Antibody variants against ribosomal protein uL29

The site on large ribosomal subunit protein uL29 from Metallosphaera tengchongensis posed a mixed chemical problem. Its helices set leucine and isoleucine beside glutamate, arginine and lysine, so a binder had to cover nonpolar surface without stranding charges. All structures and binding effects here were computed, not measured.

Target: MKSRDHHRGRRAVSKLSKELRNKSDEELKKRLEELEADLIKNRAEARMGTLKNTSLIRNKRKEVAKILTIMGERKRSKRQST

Starting antibody Fv: VH: EVQLQQSGAELVKPGASVKLSCKASGYTNDFVLMHWVKQRPGRGLEWIGRIYTGFDITKYNEKFKSKATLTVDKPSSTAYMQLSSLTSEDSAVYYCARDSILWDFARNYWGQGTTLTVSS VL: QAVVTQESALTTSPGETVTLTCRSSTGADLGDGLFNWVQEKPDHLFTGLIGGDSSRTPGVPARFSGSLIGNKAALTITGAQTEDEAIYFCALWQDNRWVFGGGTKLTVL

Predicted complex (target, then binder):
Amino acid sequence: MKSRDHHRGRRAVSKLSKELRNKSDEELKKRLEELEADLIKNRAEARMGTLKNTSLIRNKRKEVAKILTIMGERKRSKRQST
Amino acid sequence: EVQLQQSGAELVKPGASVKLSCKASGYTNDFVLMHWVKQRPGRGLEWIGRIYTGFDITKYNEKFKSKATLTVDKPSSTAYMQLSSLTSEDSAVYYCARDSILWDFARNYWGQGTTLTVSS
Amino acid sequence: QAVVTQESALTTSPGETVTLTCRSSTGADLGDGLFNWVQEKPDHLFTGLIGGDSSRTPGVPARFSGSLIGNKAALTITGAQTEDEAIYFCALWQDNRWVFGGGTKLTVL
Repeated sequence: MKSRDHHRGRRAVSKLSKELRNKSDEELKKRLEELEADLIKNRAEARMGTLKNTSLIRNKRKEVAKILTIMGERKRSKRQST
Repeated sequence: EVQLQQSGAELVKPGASVKLSCKASGYTNDFVLMHWVKQRPGRGLEWIGRIYTGFDITKYNEKFKSKATLTVDKPSSTAYMQLSSLTSEDSAVYYCARDSILWDFARNYWGQGTTLTVSS
Repeated sequence: QAVVTQESALTTSPGETVTLTCRSSTGADLGDGLFNWVQEKPDHLFTGLIGGDSSRTPGVPARFSGSLIGNKAALTITGAQTEDEAIYFCALWQDNRWVFGGGTKLTVL
């Protein structure tokens, strides 16, 4: 096995960052909608006490923040190029 | 404290367009969603859509997708809603409501409403 | 299309506990959804009360609480006060949109 297990957290963050930056604005908007739907469900599950992995909400909020950061960077670059 | 100031009442003719504004002031940070809501007498409340206040990333109630266009101007902290091809059915009070807590809508601050009258 | 149903009117007295309810006409499992509660007072004064995770909006008195009772969302006012006389709307997230109930007129006499 490659060093995946010893650096799972770092590799997962790096892989996610690479995957998101390779996505188009349309793909990122679609992913953002999926995350919103997931967060609504996860919040309802947490209210009912059925959410086993409480880090899911935090991790999904982090992904949303990263998507918005990437899209904000692209919007500023497009504005300057025009 | 967050405060939302909406633009003044509008009287317009059928077929025209109008652009309503909602300016946020006070403490603001992080991601926020701005919702728009329609109220007609005897008809209750209808959710029009929402927009991320830092970006033009929108979600619309399908009923309003061809009627309303949501935008934001981040430097002025102002959200806008343009309503097109106005008819008497668009006469209503329109509210903006700010959601400062991501995805669970726990913090709803409402503007004072803008009355739109469409009359010929 | 889902319709959100609330009591049309309720009457209570100062100091009493009153519970307003909200449900979807589809009978969907409400544990998968989020509910917001908002208060409308005269001259279109809207105040958010309870968020989808049942937390109170800052500044909302502690007598307001949100919960899930069976398949209904509930807003409970413990020790109602005369200034609580208002119209109360709930909103459900269903079918990729917020759906408002018709509102409950609460009278405090």

Numbering ran sequentially along each chain. Binder residues carry VH or VL, and all others belong to the target. The starting design was the first running best.

VH Y52T + L102A + D104E replaced a tyrosine that packed on L32, E36 and L68 and hydrogen-bonded to E36, plus residues grazing R43. As a result, predicted affinity decreased. No reliable pose emerged. Losing the ring was a plausible cause, though not isolated.

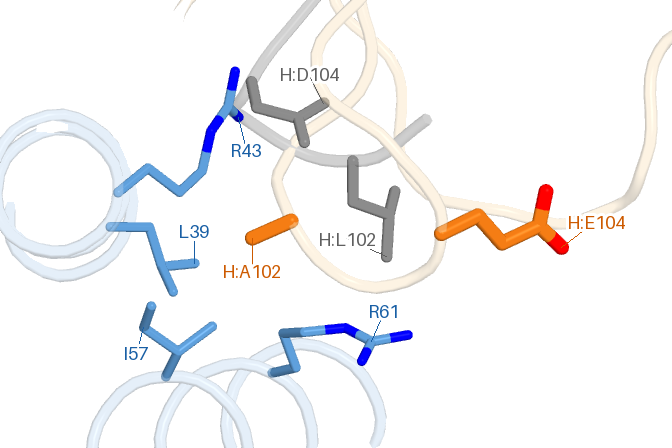
VH L102A + D104E near target L39, R43, I57 and R61, with old side chains gray, new ones orange and target residues blue. Here and below, any dashes link polar atoms that lie close in one sampled model; the text goes by what most predictions agree on, which may be fewer bonds.

VH F55E + VL S54N changed a ring lying on L68 and G72 and a serine brushing R47. The variant was predicted to bind about as well. VH E55 still reached L68 and VL N54 packed on R47, perhaps offsetting the lost G72 contact.

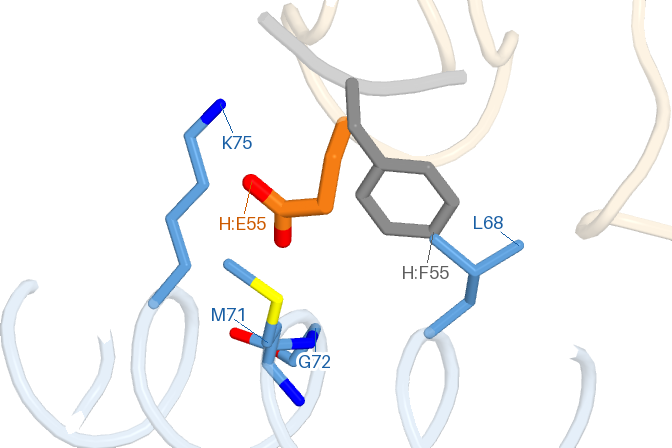
VH F55E beside L68, M71, G72 and K75.

VL G31R + L34F altered a glycine skimming A44 and M48 and a leucine against I40, R43 and A44. Modelled complex formation was essentially unchanged. The arginine only grazed K41 and A44, and the phenylalanine kept just I40, suggesting that the leucine's other contacts mattered little.

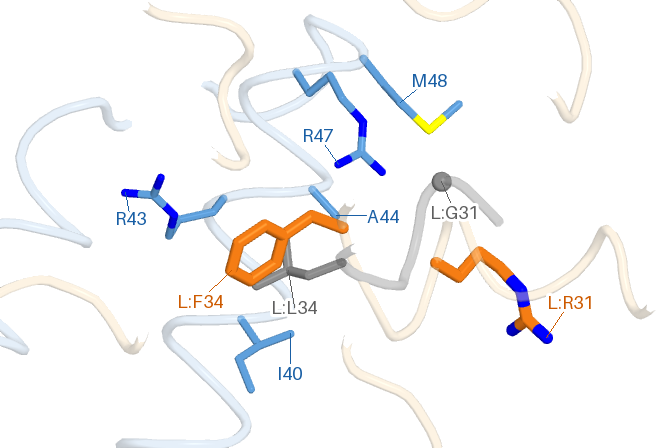
VL L34F + G31R near I40, R43, A44 and R47.

VH F31V + W103E removed rings from A65 and L68 and from E36, L39 and R61, respectively. Predicted binding was largely unaffected. Neither replacement packed on the target, but VH D104 gained a salt bridge to R61, which may have compensated.

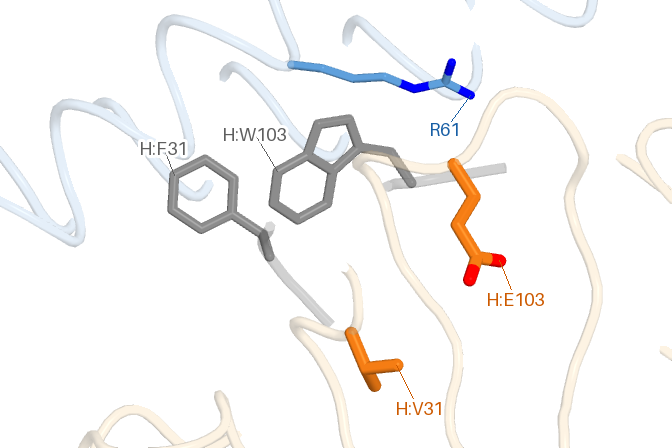
VH W103E + F31V with R61, the old binder laid onto the new pose.

VH R50E + VL G31E replaced the salt-bridge partner of E36 and the glycine near A44 and M48. Computed affinity fell. The complex had no dependable pose, and a carboxylate facing E36 would probably be repelled.

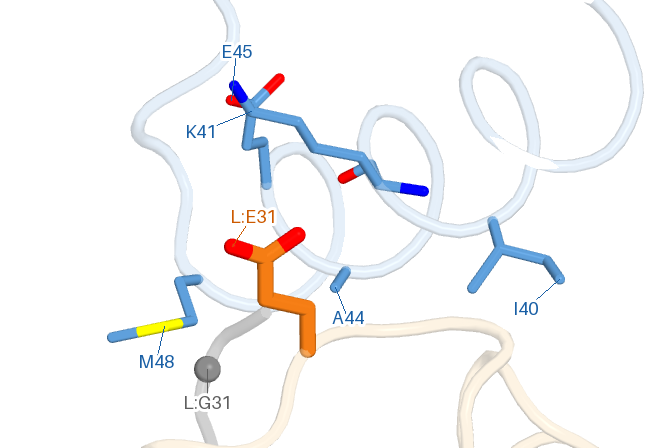
VL G31E near K41, A44, E45 and M48, overlaid on the earlier pose.

VH A106P + VL W93Y changed an alanine without steady target contact and a tryptophan on I40. The variant was predicted to bind far better and became the running best. The tyrosine kept I40, VH I101 joined it there, VH I57 reached L68, and VH D56 made a backbone hydrogen bond to K75, though L32 and G72 lost packing. The proline stayed off the target. It may have stiffened CDR-H3, or the smaller ring may have allowed closer seating.

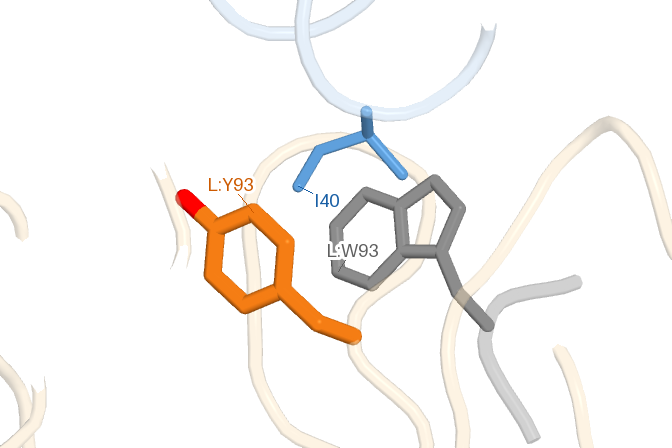
VL W93Y against I40.

VH L33Y + W103G altered a leucine with no steady contact and the tryptophan, now packed on R61 and V64 with a backbone hydrogen bond to R61. The predicted consequence was a large loss. The glycine made a backbone bond to R43 instead, and the new tyrosine bonded to E36 while VH Y52 ceased to. Competition for E36 or a looser loop could have been responsible.

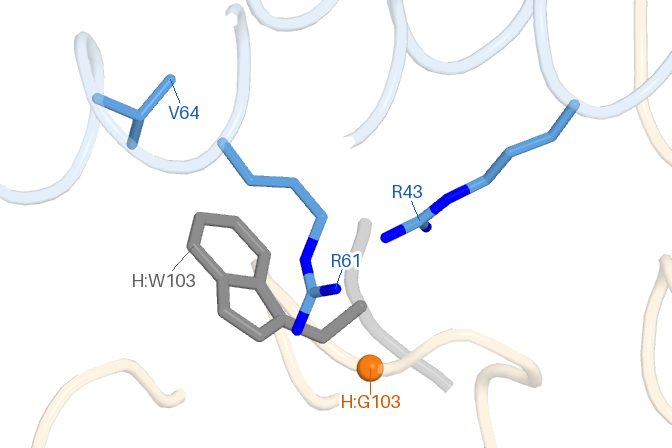
VH W103G near R43, R61 and V64.

VH R50H + I57M + S100Y changed the arginine paired with E36, an isoleucine on L68 and M71, and a serine without steady contact. Modelled binding suffered greatly. No convincing pose remained. Histidine, shorter and mostly neutral, was probably a poor partner for E36, although the other swaps could have contributed.

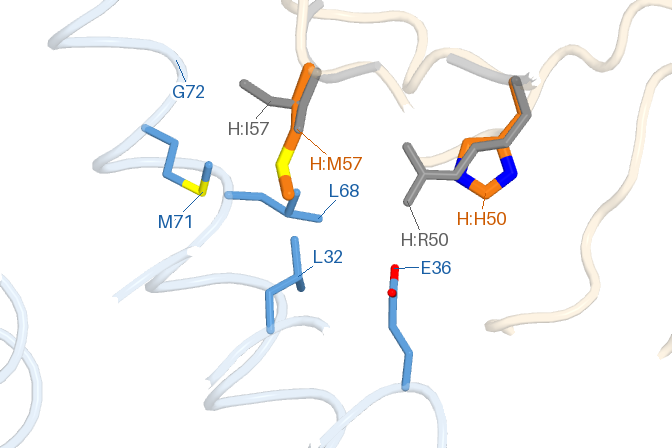
VH I57M + R50H near L32, E36, L68 and M71, overlaid on the earlier pose.

VH G54Y + VL D32L + N96K replaced a glycine off the target, an aspartate grazing I40 and K41, and an asparagine that packed on E33 and hydrogen-bonded to its backbone. Predicted affinity dropped sharply. With no trustworthy pose, contacts could not explain why.

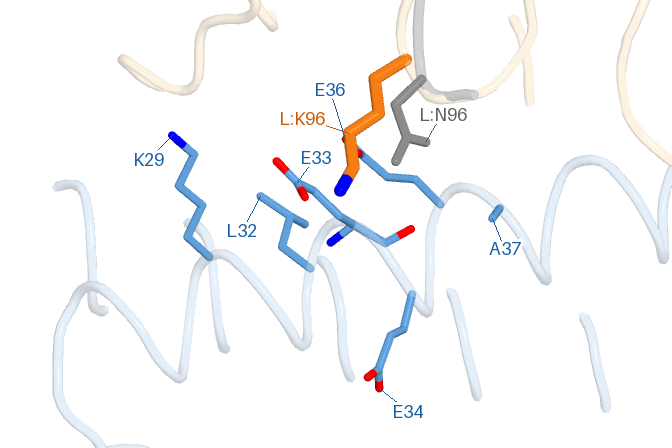
VL N96K near E33, E36 and A37, overlaid on the earlier pose.

VH G54Y + VL N96K repeated two of those swaps, leaving VL D32 intact. This variant was predicted to bind far worse, so the loss did not require VL D32L. The pose shifted and neither new side chain held the target. Lysine may have been too long despite the nearby acids, or the tyrosine may have distorted CDR-H2.

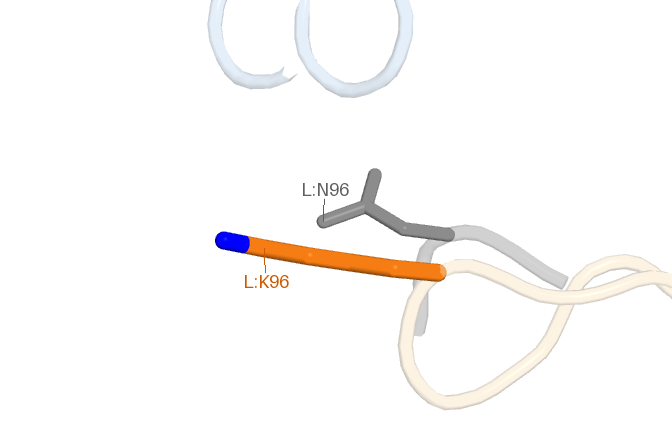
VL N96K, the old binder laid onto the new pose, with no target residue close enough to draw.

VH D56R + F105D + VL N96L changed an aspartate salt-bridged to K75, a ring brushing R43 and the asparagine at E33. Computed complex formation showed a large loss. The pose was unresolved, but arginine could have repelled K75, and leucine lacked the asparagine's hydrogen-bonding group.

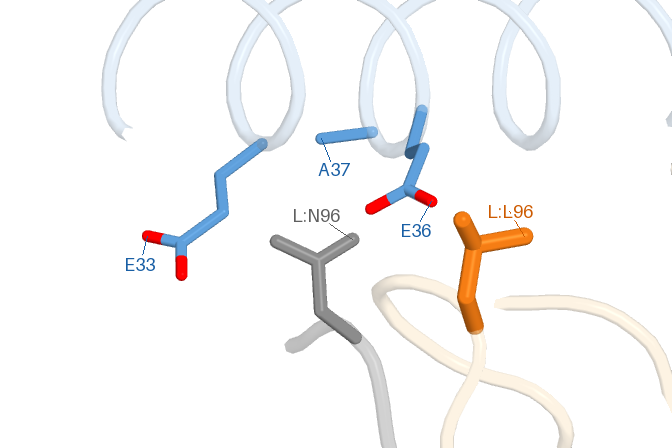
VL N96L near E33, E36 and A37, overlaid on the earlier pose.

VH F105W + VL L34E replaced the ring brushing R43 and the leucine on I40, R43 and A44. Predicted binding improved, giving a new running best. The tryptophan had no steady contact and the glutamate packed only on I40. However, VH D104 gained a salt bridge to R43 and VH L102 reached V64. The benefit seemed indirect, and came despite VH R107 approaching the like-charged R43.

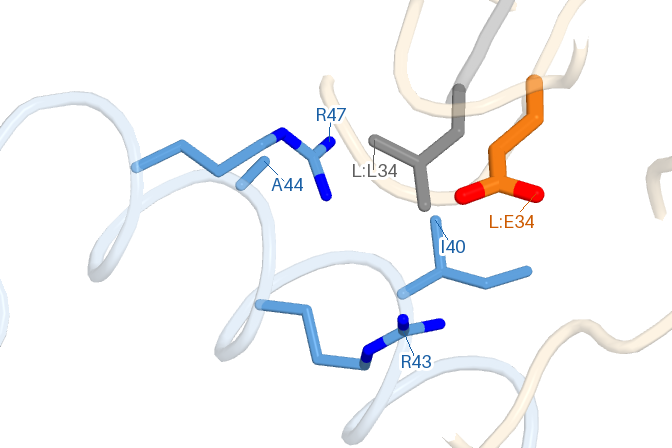
VL L34E near I40, R43, A44 and R47.

VH I101L + D104N + VL D53T altered an isoleucine with a backbone bond to R43, the aspartate bridging R43 and R61, and an aspartate packed on R47. Modelled affinity decreased steeply. The leucine and threonine preserved their predecessors' contacts, but the asparagine merely grazed the arginines. Lost charge pairing was the likeliest reason, even though VL E34 now paired with R43.

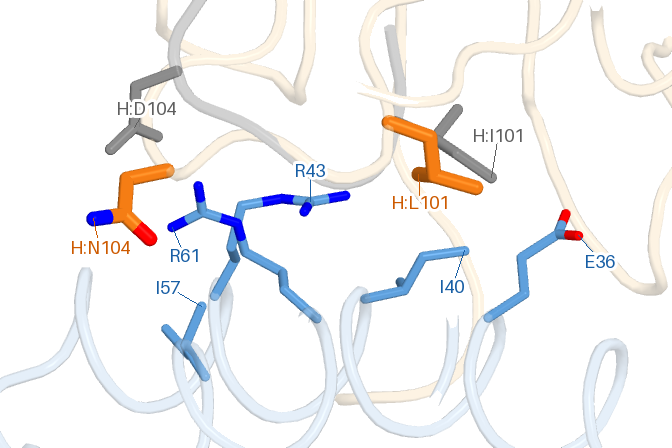
VH I101L + D104N near E36, I40, R43 and R61.

VH L102T + VL Y93F changed a leucine on E36, L39 and V64, with a backbone bond to R61, and the tyrosine on I40, by now hydrogen-bonded to E36. The variant was predicted to bind far worse. The pose moved, leaving threonine only on R61 and phenylalanine on A37 and I40. Both the missing nonpolar bulk and the missing hydroxyl probably counted.

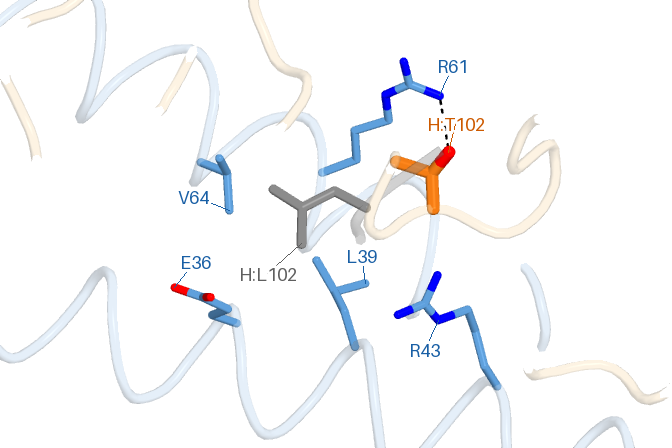
VH L102T near E36, L39, R61 and V64.

VH F55L + L102I + VL N96S replaced the ring on L68 and T69, that same leucine, and the asparagine, now packed on E33 and bonded to E36. The predicted consequence was a gain, and this became the running best. Isoleucine and serine kept the old contacts, while VH L55 covered L68, M71 and G72. VH Y52 and I57 regained L32, and VH K59 reached E33, suggesting a better-seated CDR-H2, although no swap was tested alone.

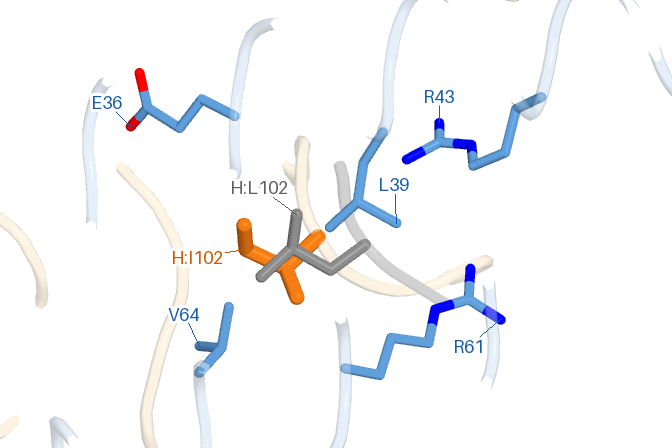
VH L102I near E36, L39, R61 and V64.

VH F31Y + VL G31A changed a ring on L68 and a glycine bonded backbone to backbone with K41. Computed binding suffered badly. Both contacts survived, and VL E34 and D53 gained salt bridges to R43 and R47, while VH D104 lost R43 and VL D32 left A37. These trades did not clearly explain so large a drop.

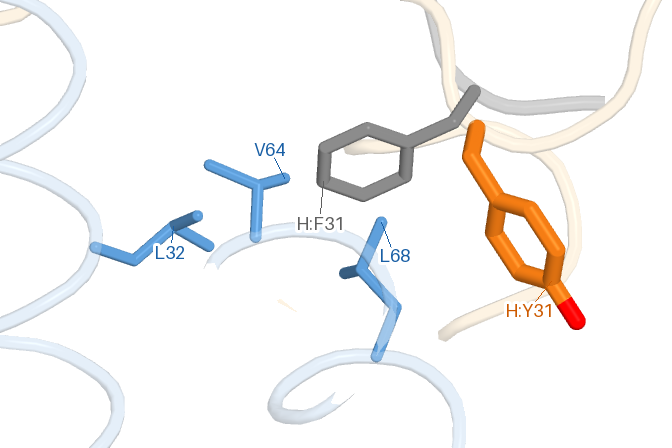
VH F31Y near L32, V64 and L68.

VH L33Y + D56G replaced a leucine grazing E36 and the aspartate paired with K75. Predicted affinity fell a long way. The glycine lost K75, and the tyrosine again bonded to E36, while both VH R50 and Y52 lost their bonds to it. The recurrence suggested that this tyrosine displaced better partners.

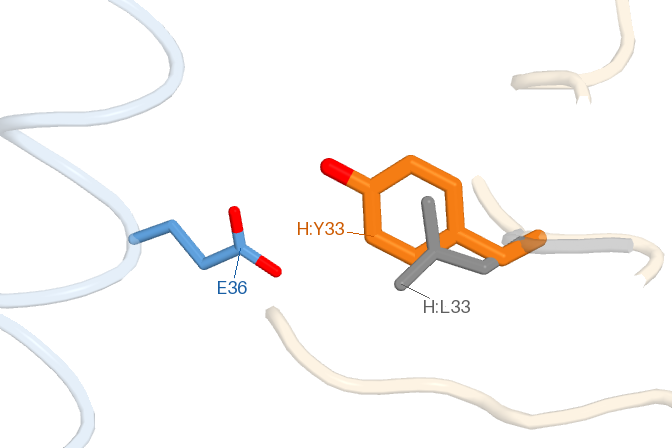
VH L33Y beside E36.

The overall best carried VH F55L + L102I + F105W + A106P and VL L34E + W93Y + N96S. It had a confidently modelled interface and was predicted to bind far better than the start.

Final design: VH: EVQLQQSGAELVKPGASVKLSCKASGYTNDFVLMHWVKQRPGRGLEWIGRIYTGLDITKYNEKFKSKATLTVDKPSSTAYMQLSSLTSEDSAVYYCARDSIIWDWPRNYWGQGTTLTVSS VL: QAVVTQESALTTSPGETVTLTCRSSTGADLGDGEFNWVQEKPDHLFTGLIGGDSSRTPGVPARFSGSLIGNKAALTITGAQTEDEAIYFCALYQDSRWVFGGGTKLTVL

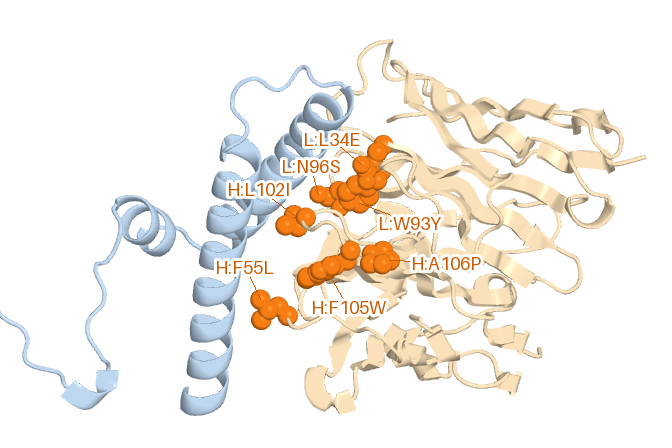
The final complex, target pale blue and binder pale orange, with side chains that differ from the start as orange spheres.

The predictions favored surrounding E36 with a positive charge at VH R50 and hydrogen-bonding side chains at VH Y52, VL Y93 and VL S96. They favored acids at VH D104, for R43 and R61, and at VH D56, for K75. Nonpolar cover came from VH I102 and W103 around L39 and V64, VH F31, L55 and I57 around L68 and M71, and VH I101 and VL Y93 on I40. Proline at VH 106 and tryptophan at VH 105 accompanied gains without steady target contact.

Since swaps came in groups, the cautions are inferences. The predictions argued against removing those charge pairs, crowding E36 with tyrosine at VH 33, shrinking VH 102, or placing lysine or leucine at VL 96.